Client: The target is a PIN domain-containing protein from a bacterium of the candidate phyla, and the sequence may be only one domain of it. The binder is a 77-residue minibinder. Here are both chains.

Target: MLKVVLDTNQLVSSLLSTRGLQRQLIDAWRQRAFLLLLVPGQIDELAEILSRPKIKKRYRIDPRDREAFLQLFRLDTVLLPHMTAPGVCRDPDDDYLLGCAAAGRADYLVTGDEDLLSIGRYRDVTILSARDFLAIIAR
Starting binder: MEEIREKIKKKLREEKADFLLELIESYGISQSEEFLKIINEAITNPNADFSKKIEKYTSIQAMILDYFLDYFRRKQQ

Folding the sequences together gives this model.
């Protein structure tokens, strides 16, 4: 089964979207098209973002729905070990994400970040957009 | 609505699906009669296509629903 890391923006967009590529991405995961690997801290970051007043109000997020979802999300994902930043990316958060993905033997890192996309590949990790990733698994 | 919820809870208890039972009991997702009807239908027909009914929910709600649907689909094996 393909092992995939999503950057946090992809995760948030996928969880809040009701249509489009972001919804298709999370739907593919729900249907077991790939194994979702999490970088340390991503669940906490996700929980913080989903709790922001503007996000809660705009998307009408019930706190009990959020709690239930986070419980399920922890059960259905694989948490990667902590990793020191490899020094490949200018942004430390991108560097950490890529380093953890490589150490965790991810097949893909899915991102909209132009700096990460410009790298293209790091070790055995292919870096690509959600659009390109969905095209691969649609075959 | 309360009749449907109790029917779902009875089925989950029989299956010893403790986490899903906790989710129904402690979670307010049961405020939607349509939501509960989808889960109840999945108990009897887990391989039905719910895609159109799910489209109106946020991905958070859809994932919670999908957890129930996936559970019953696996049990059919």
């Amino acid at each position: 089964m393909l092992k995939v890391v999503l950057d946090t923006n992809q995760l948030v967009s996928s969880l809040l979207s009701t249509r489009g590529l972001q919804r298709q991405l999370i739907d593919a995961w729900r249907q077991r098209a790939f194994l979702l690997l999490l970088v340390p801290g991503q669940i906490d970051e996700l929980a913080e973002i989903l709790s922001r007043p503007k996000i809660k109000k705009r998307y009408r997020i019930d706190p009990r729905d959020r709690e239930a979802f986070l419980q399920l999300f922890r059960l259905d994902t694989v948490l990667l070990p902590h990793m020191t930043a490899p020094g490949v990316c200018r942004d430390p958060d991108d560097d950490y994400l890529l380093g953890c993905a490589a150490a965790g033997r991810a097949d893909y890192l899915v991102t909209g970040d132009e700096d990460l996309l410009s790298i293209g590949r790091y070790r055995d990790v292919t870096i690509l957009s959600a659009r390109d990733f969905l095209a691969i698994i649609a075959r | 609505m309360e009749e449907i919820r109790e029917k779902i809870k009875k089925k989950l208890r029989e299956e010893k699906a403790d986490f899903l039972l906790e989710l129904i009991e402690s979670y307010g997702i049961s405020q939607s009669e349509e939501f509960l009807k989808i889960i109840n239908e999945a108990i009897t027909n887990p391989n039905a296509d719910f895609s159109k009914k799910i489209e109106k929910y946020t991905s958070i709600q859809a994932m919670i629903l999908d957890y129930f649907l996936d559970y019953f689909r696996r049990k059919q094996q």

How does the starting design sit on the target?

Consultant: No placement of it is predicted with confidence, so none of its side chains can be assigned a dependable contact. It serves as the first template, and each candidate is compared with whichever design is the template at that point. The effect of every substitution is inferred from how a structure prediction model rates the interface, so structures and outcomes alike are computed, not measured. Whether any of these designs really binds is unknown.

Client: Begin with Y57F, in the loop just before the binder's last helix, helix 5. What does losing the hydroxyl do?

Consultant: Tyr57 has no dependable contact in the template. With phenylalanine there, predicted affinity is essentially unchanged, and the template stays. Phe57 only grazes the target's Arg23. The ring is kept and just one polar group goes, which probably explains why so little changes.

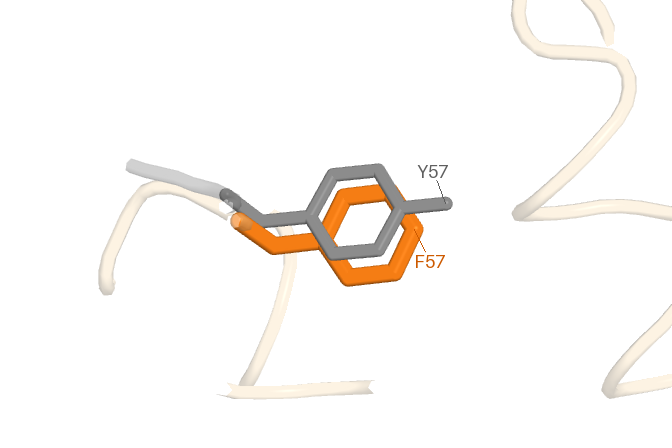
Y57F in close-up, with the old side chain in gray and the new one in orange; no target residue is close enough to be drawn. Each close-up shows one of several predicted models, with close polar atoms joined by dashes; the discussion ignores those that don't recur across predictions.

Client: Now helix 4, with I54S. That swaps a greasy side chain for a small polar one.

Consultant: Ile54 has no assignable contact beforehand. The candidate is expected to be a weaker binder, so the template is kept. Ser54 has no dependable contact either, so the interface doesn't explain the fall. Perhaps the isoleucine helps hold the binder's own fold together, but that is only an inference.

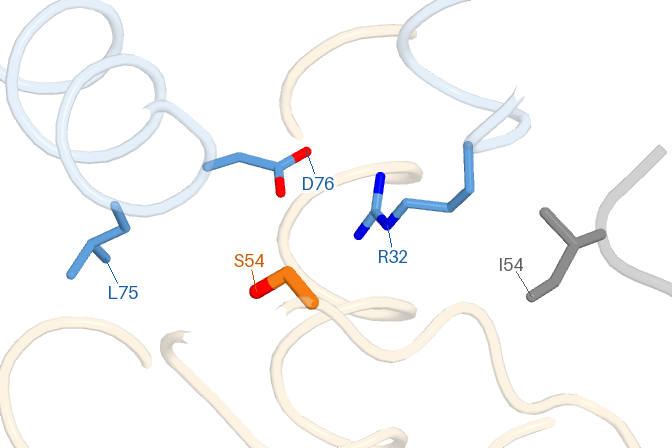
I54S in close-up, with the old binder laid onto the new pose and target residues Arg32, Leu75 and Asp76 drawn.

Client: What about I60N, near the start of helix 5? Asparagine is polar but uncharged.

Consultant: Ile60's role is also unclear in this template. Predicted affinity falls with asparagine, and the substitution is dropped. Asn60 gains no dependable contact. A likely reason is that this position prefers a nonpolar side chain.

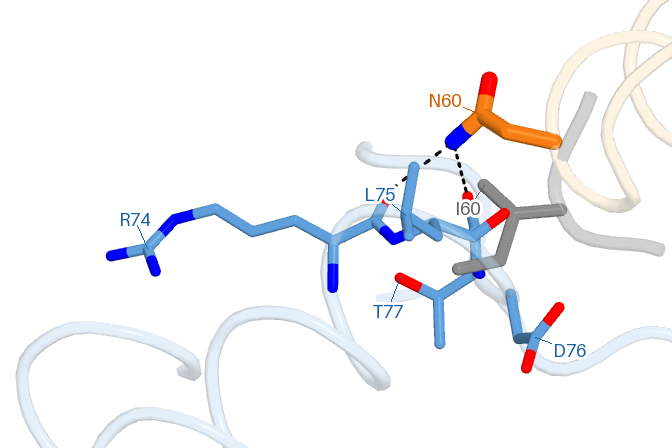
I60N in close-up, with the old binder laid onto the new pose and target residues Arg74, Leu75, Asp76 and Thr77 drawn.

Client: Further along helix 5, D70N removes a negative charge and keeps roughly the same shape. Does the charge matter?

Consultant: Not detectably in this template, where Asp70 has no settled partner. Predicted affinity stays level, and the aspartate remains. Asn70 just reaches the edge of the target's Arg32. Without a confident starting pose, this says little about what the charge could do in a well-placed binder.

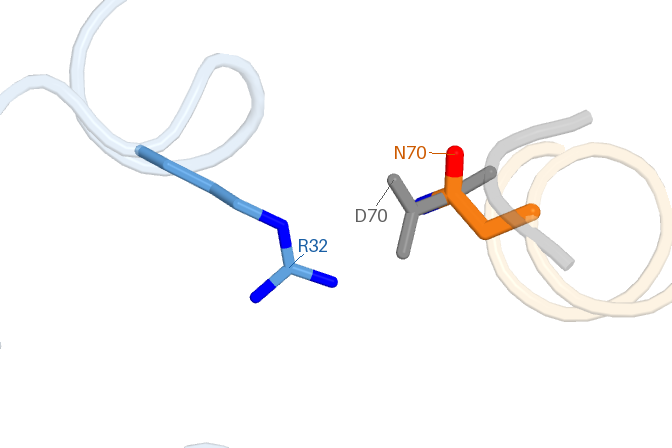
D70N in close-up, with the target's Arg32 drawn.

Client: R74W, towards the end of helix 5, trades a positive charge for a large aromatic ring.

Consultant: Arg74 starts without a dependable contact. The candidate is expected to bind about as well as the template, which is retained. Trp74 finds no confident contact either, so the added bulk has no visible partner to reward it.

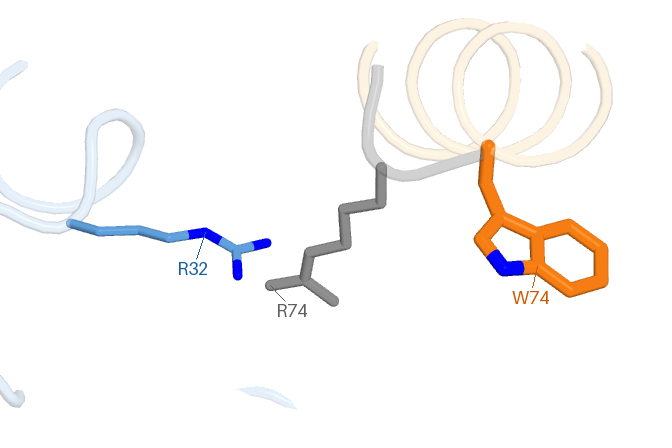
R74W in close-up, with the target's Arg32 drawn.

Client: Y67N, in the middle of helix 5, goes the other way, from a big ring to a small amide.

Consultant: Nothing can be said about Tyr67's contacts beforehand. Predicted affinity doesn't move appreciably, and the tyrosine stays. Asn67 rests against the target's Leu72, a polar group beside a greasy one, which may be why the contact brings no gain.

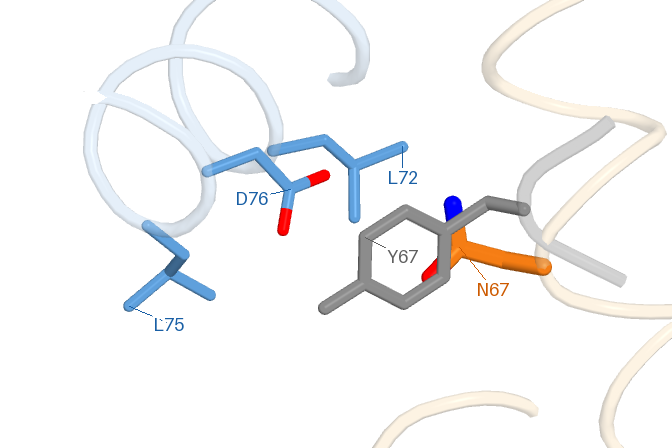
Y67N in close-up, with target residues Leu72, Leu75 and Asp76 drawn.

Client: On helix 2, F19Y adds a hydroxyl to a phenylalanine.

Consultant: Phe19 has no trustworthy contact in the template. The two designs are predicted to be about equal, so phenylalanine is kept. Tyr19 lies against the target's Leu72 and Leu75. Those leucines are nonpolar, so the extra hydroxyl probably has little to offer them.

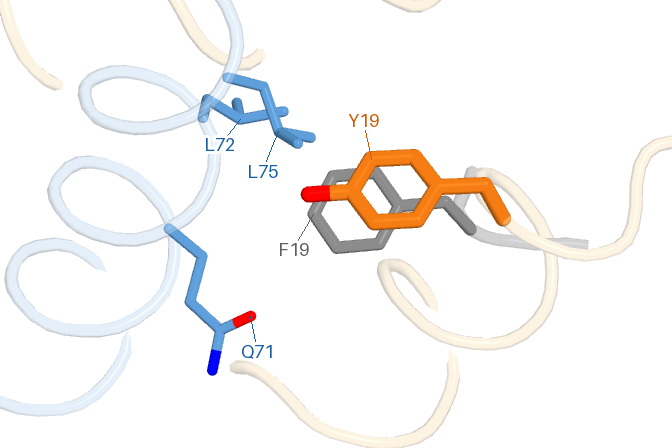
F19Y in close-up, with target residues Gln71, Leu72 and Leu75 drawn.

Client: G28K is also on helix 2. It puts a long, charged side chain where there was none.

Consultant: Gly28 has no established contact, and predicted affinity is much the same after the substitution. The template stands. Lys28 doesn't reach the target in any confident way, so its charge apparently goes unused.

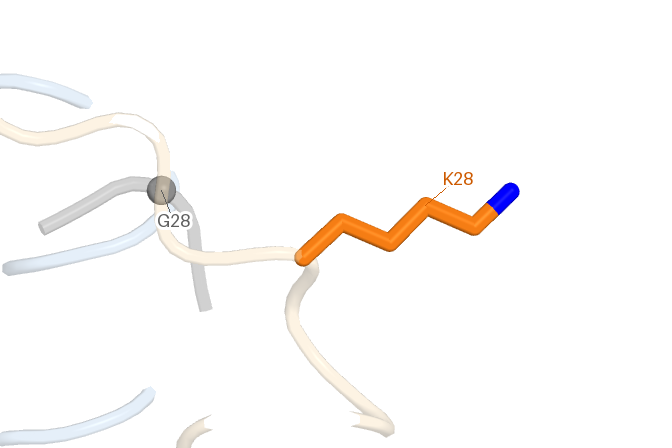
G28K in close-up, with the old binder laid onto the new pose; no target residue is close enough to be drawn.

Client: D66E, on helix 5, keeps the negative charge and lengthens the side chain by one carbon. Can that matter?

Consultant: Asp66 has no dependable contact beforehand, yet the longer acid is expected to make a stronger binder. D66E is carried forward into a new template. Glu66 packs against the target's Arg30 and forms a salt bridge with it. The likely benefit is extra reach towards a positive charge.

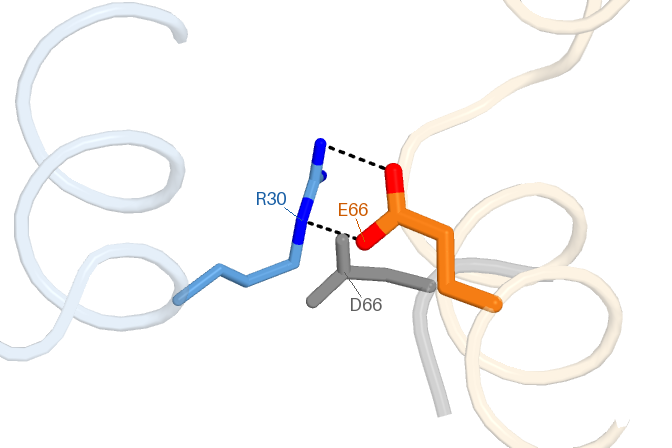
D66E in close-up, with the target's Arg30 drawn.

Client: With Glu66 in place, consider I64V on the same helix. Valine is still greasy, only slightly smaller.

Consultant: Ile64 now packs against the target's Asp65 and Phe69. Predicted affinity falls with valine, so isoleucine stays. Val64 has no confident contact. Both side chains are nonpolar, so the missing bulk is the probable cause.

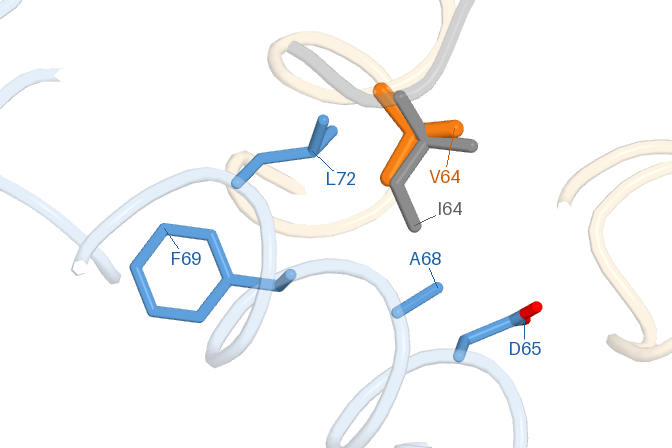
I64V in close-up, with target residues Asp65, Ala68, Phe69 and Leu72 drawn.

Client: Return to position 60 with I60R. Asparagine was short; arginine is long and positively charged.

Consultant: In this template Ile60 packs against the target's Phe69. Arginine brings a large drop in predicted affinity, and the template is unchanged. Arg60 has no dependable contact. As with asparagine, a polar side chain seems a poor replacement for a greasy one here.

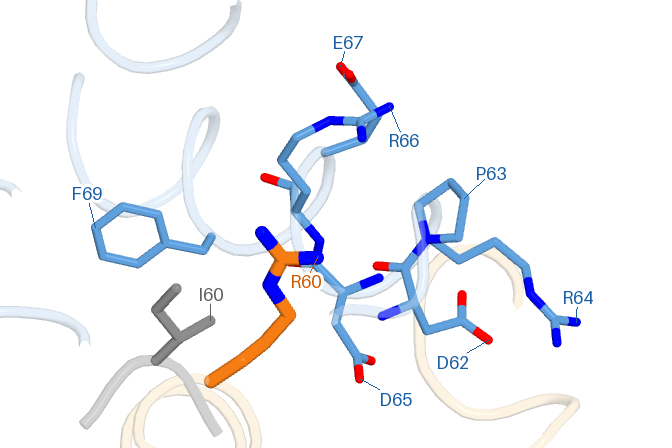
I60R in close-up, with the variant laid onto the earlier design's pose and target residues Asp62, Pro63, Arg64, Asp65, Arg66, Glu67 and Phe69 drawn.

Client: M63H, again on helix 5, swaps a flexible, greasy side chain for a polar aromatic ring.

Consultant: Met63 packs against the target's Leu15 and Phe69. The histidine version is expected to be a stronger binder and becomes the template. His63 keeps both contacts, adds Arg23 and Ile26, and hydrogen-bonds to the backbone of Leu15. Ile60 loses its contact with Phe69 in the process. A ring that can both pack and hydrogen-bond plausibly suits this mixed surface better.

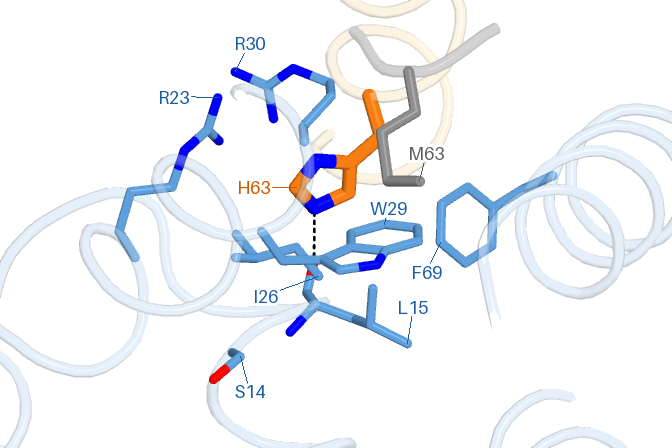
M63H in close-up, with target residues Ser14, Leu15, Arg23, Ile26, Trp29, Arg30 and Phe69 drawn.

Client: Back to position 19, where tyrosine changed little. F19V shrinks the side chain instead.

Consultant: Phe19 now packs against the target's Gln71, Leu72 and Leu75. Despite that, predicted affinity rises by a large margin with valine, and F19V joins the template. Val19 keeps Gln71 and Leu75 but gives up Leu72. Elsewhere on the binder, Tyr27 gains the target's Arg64, Ile60 gains Ile61 and Ile64 gains Ala68, while Gln61 loses a hydrogen bond to Asp65. A smaller side chain may let the helices settle closer.

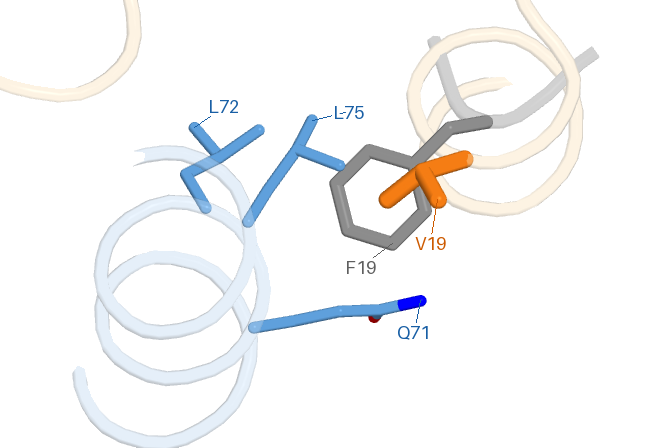
F19V in close-up, with target residues Gln71, Leu72 and Leu75 drawn.

Client: Q61R, on helix 5, would set a positive charge near the target's acids. Is that a good match?

Consultant: Gln61 packs against the target's Asp65. Although the charges look complementary, the arginine candidate is expected to be a weaker binder, and glutamine stays. Arg61 does form salt bridges with Asp62 and Asp65. However, Val19 loses Gln71 and Ile64 loses Leu72, while Ile60 gains Leu16. The contacts don't settle why the balance is unfavorable.

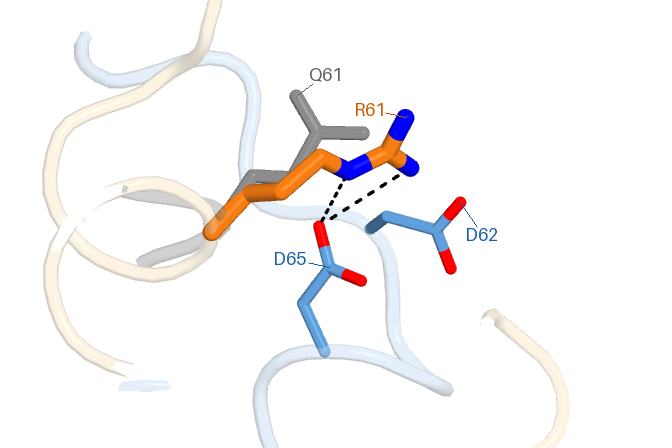
Q61R in close-up, with target residues Asp62 and Asp65 drawn.

Client: I60K brings a different positive charge to position 60, now in the improved template.

Consultant: Ile60 here packs against the target's Ile61 and Asp65. Even with that acid nearby, lysine causes a large fall in predicted affinity, and isoleucine is retained. Lys60 has no confident contact. Asparagine, arginine and lysine all do worse than isoleucine, which suggests the site needs a nonpolar side chain.

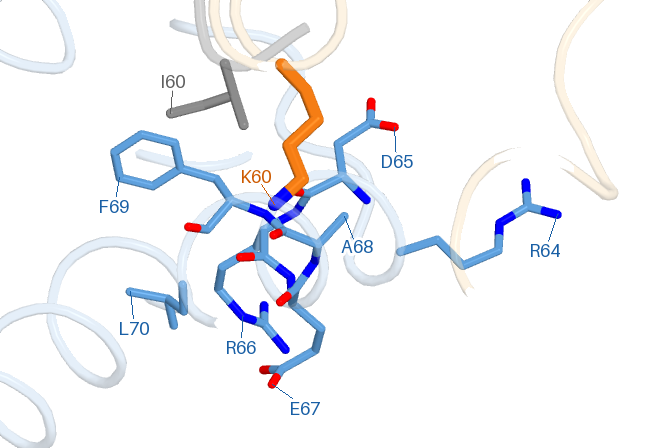
I60K in close-up, with the variant laid onto the earlier design's pose and target residues Arg64, Asp65, Arg66, Glu67, Ala68, Phe69 and Leu70 drawn.

Client: Y67V removes the ring at position 67, where asparagine was tolerated in the starting design.

Consultant: In the current template Tyr67 packs against the target's Arg30, Leu72 and Asp76, and hydrogen-bonds to Asp76. Valine makes the candidate a much weaker binder by prediction, so tyrosine stays. Val67 keeps only Leu72, the binder shifts on the target, and Val19 loses both its contacts. Losing the ring and its hydroxyl together is the likely cause.

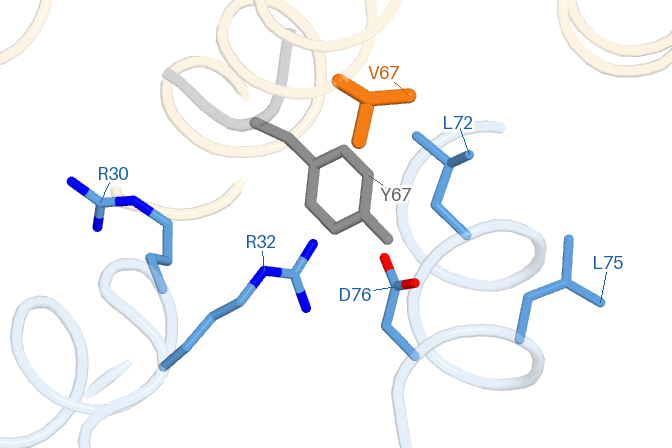
Y67V in close-up, with target residues Arg30, Arg32, Leu72, Leu75 and Asp76 drawn.

Client: V19A trims position 19 further. Is smaller still any better?

Consultant: Val19 packs against the target's Gln71 and Leu75. Alanine leaves predicted affinity about where it was, and valine is kept. Ala19 holds Leu75 but not Gln71, so that contact seems to count for little.

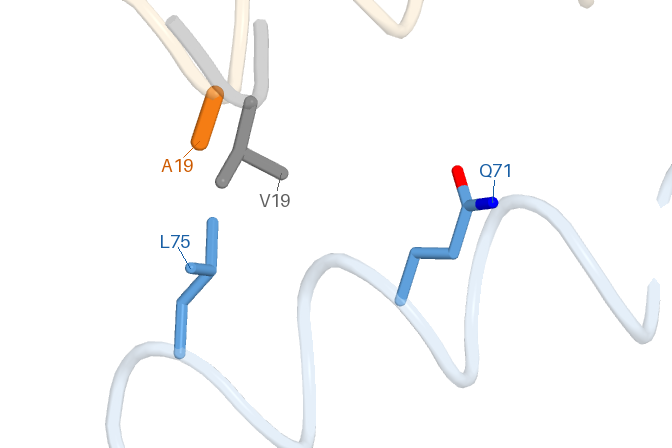
V19A in close-up, with target residues Gln71 and Leu75 drawn.

Client: Which design is best overall, and what does this target want from a binder?

Consultant: The best is the starting design with D66E, M63H and F19V together, predicted to be a far stronger binder than the start, with a confidently placed interface.

Final binder: MEEIREKIKKKLREEKADVLLELIESYGISQSEEFLKIINEAITNPNADFSKKIEKYTSIQAHILEYFLDYFRRKQQ

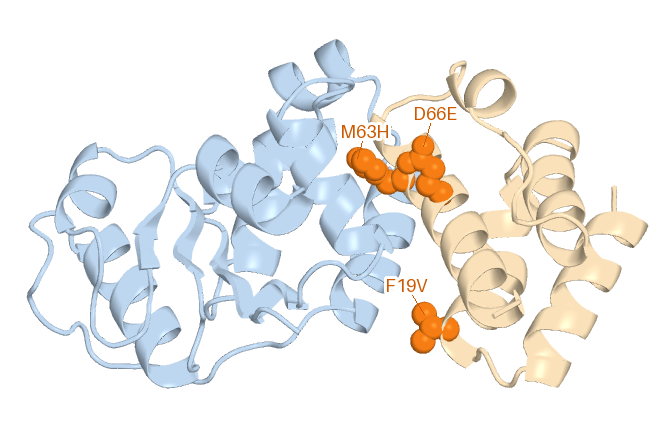
The whole final complex, with the target in pale blue, the binder in pale orange and the side chains that differ from the start as orange spheres.

Consultant: Helix 5 carries most of the interface, and helix 2 supports it. The predictions favor isoleucine at 60 and 64: polar replacements fail at 60, and even valine falls short at 64. Position 63 favors histidine, which packs around the target's Leu15 and Phe69 and hydrogen-bonds. Position 66 favors an acid long enough to reach Arg30. Position 67 favors tyrosine over valine once the binder is well placed; asparagine's neutral result comes from the unsettled start.

On helix 2, position 19 favors a small nonpolar side chain, valine or alanine, over a bulky ring. Leu23 and Tyr27 also pack on the target, but no substitution tests them. In the final model Asp70 pairs with Arg30, and Arg74 hydrogen-bonds to that residue's backbone. Their substitutions were neutral only in the starting design, so their value remains open.

What to avoid is charge at position 60, and the assumption that a new salt bridge must help: Q61R gains two and is still predicted to be weaker. I54S also counsels against a polar residue at 54, though no contact explains why.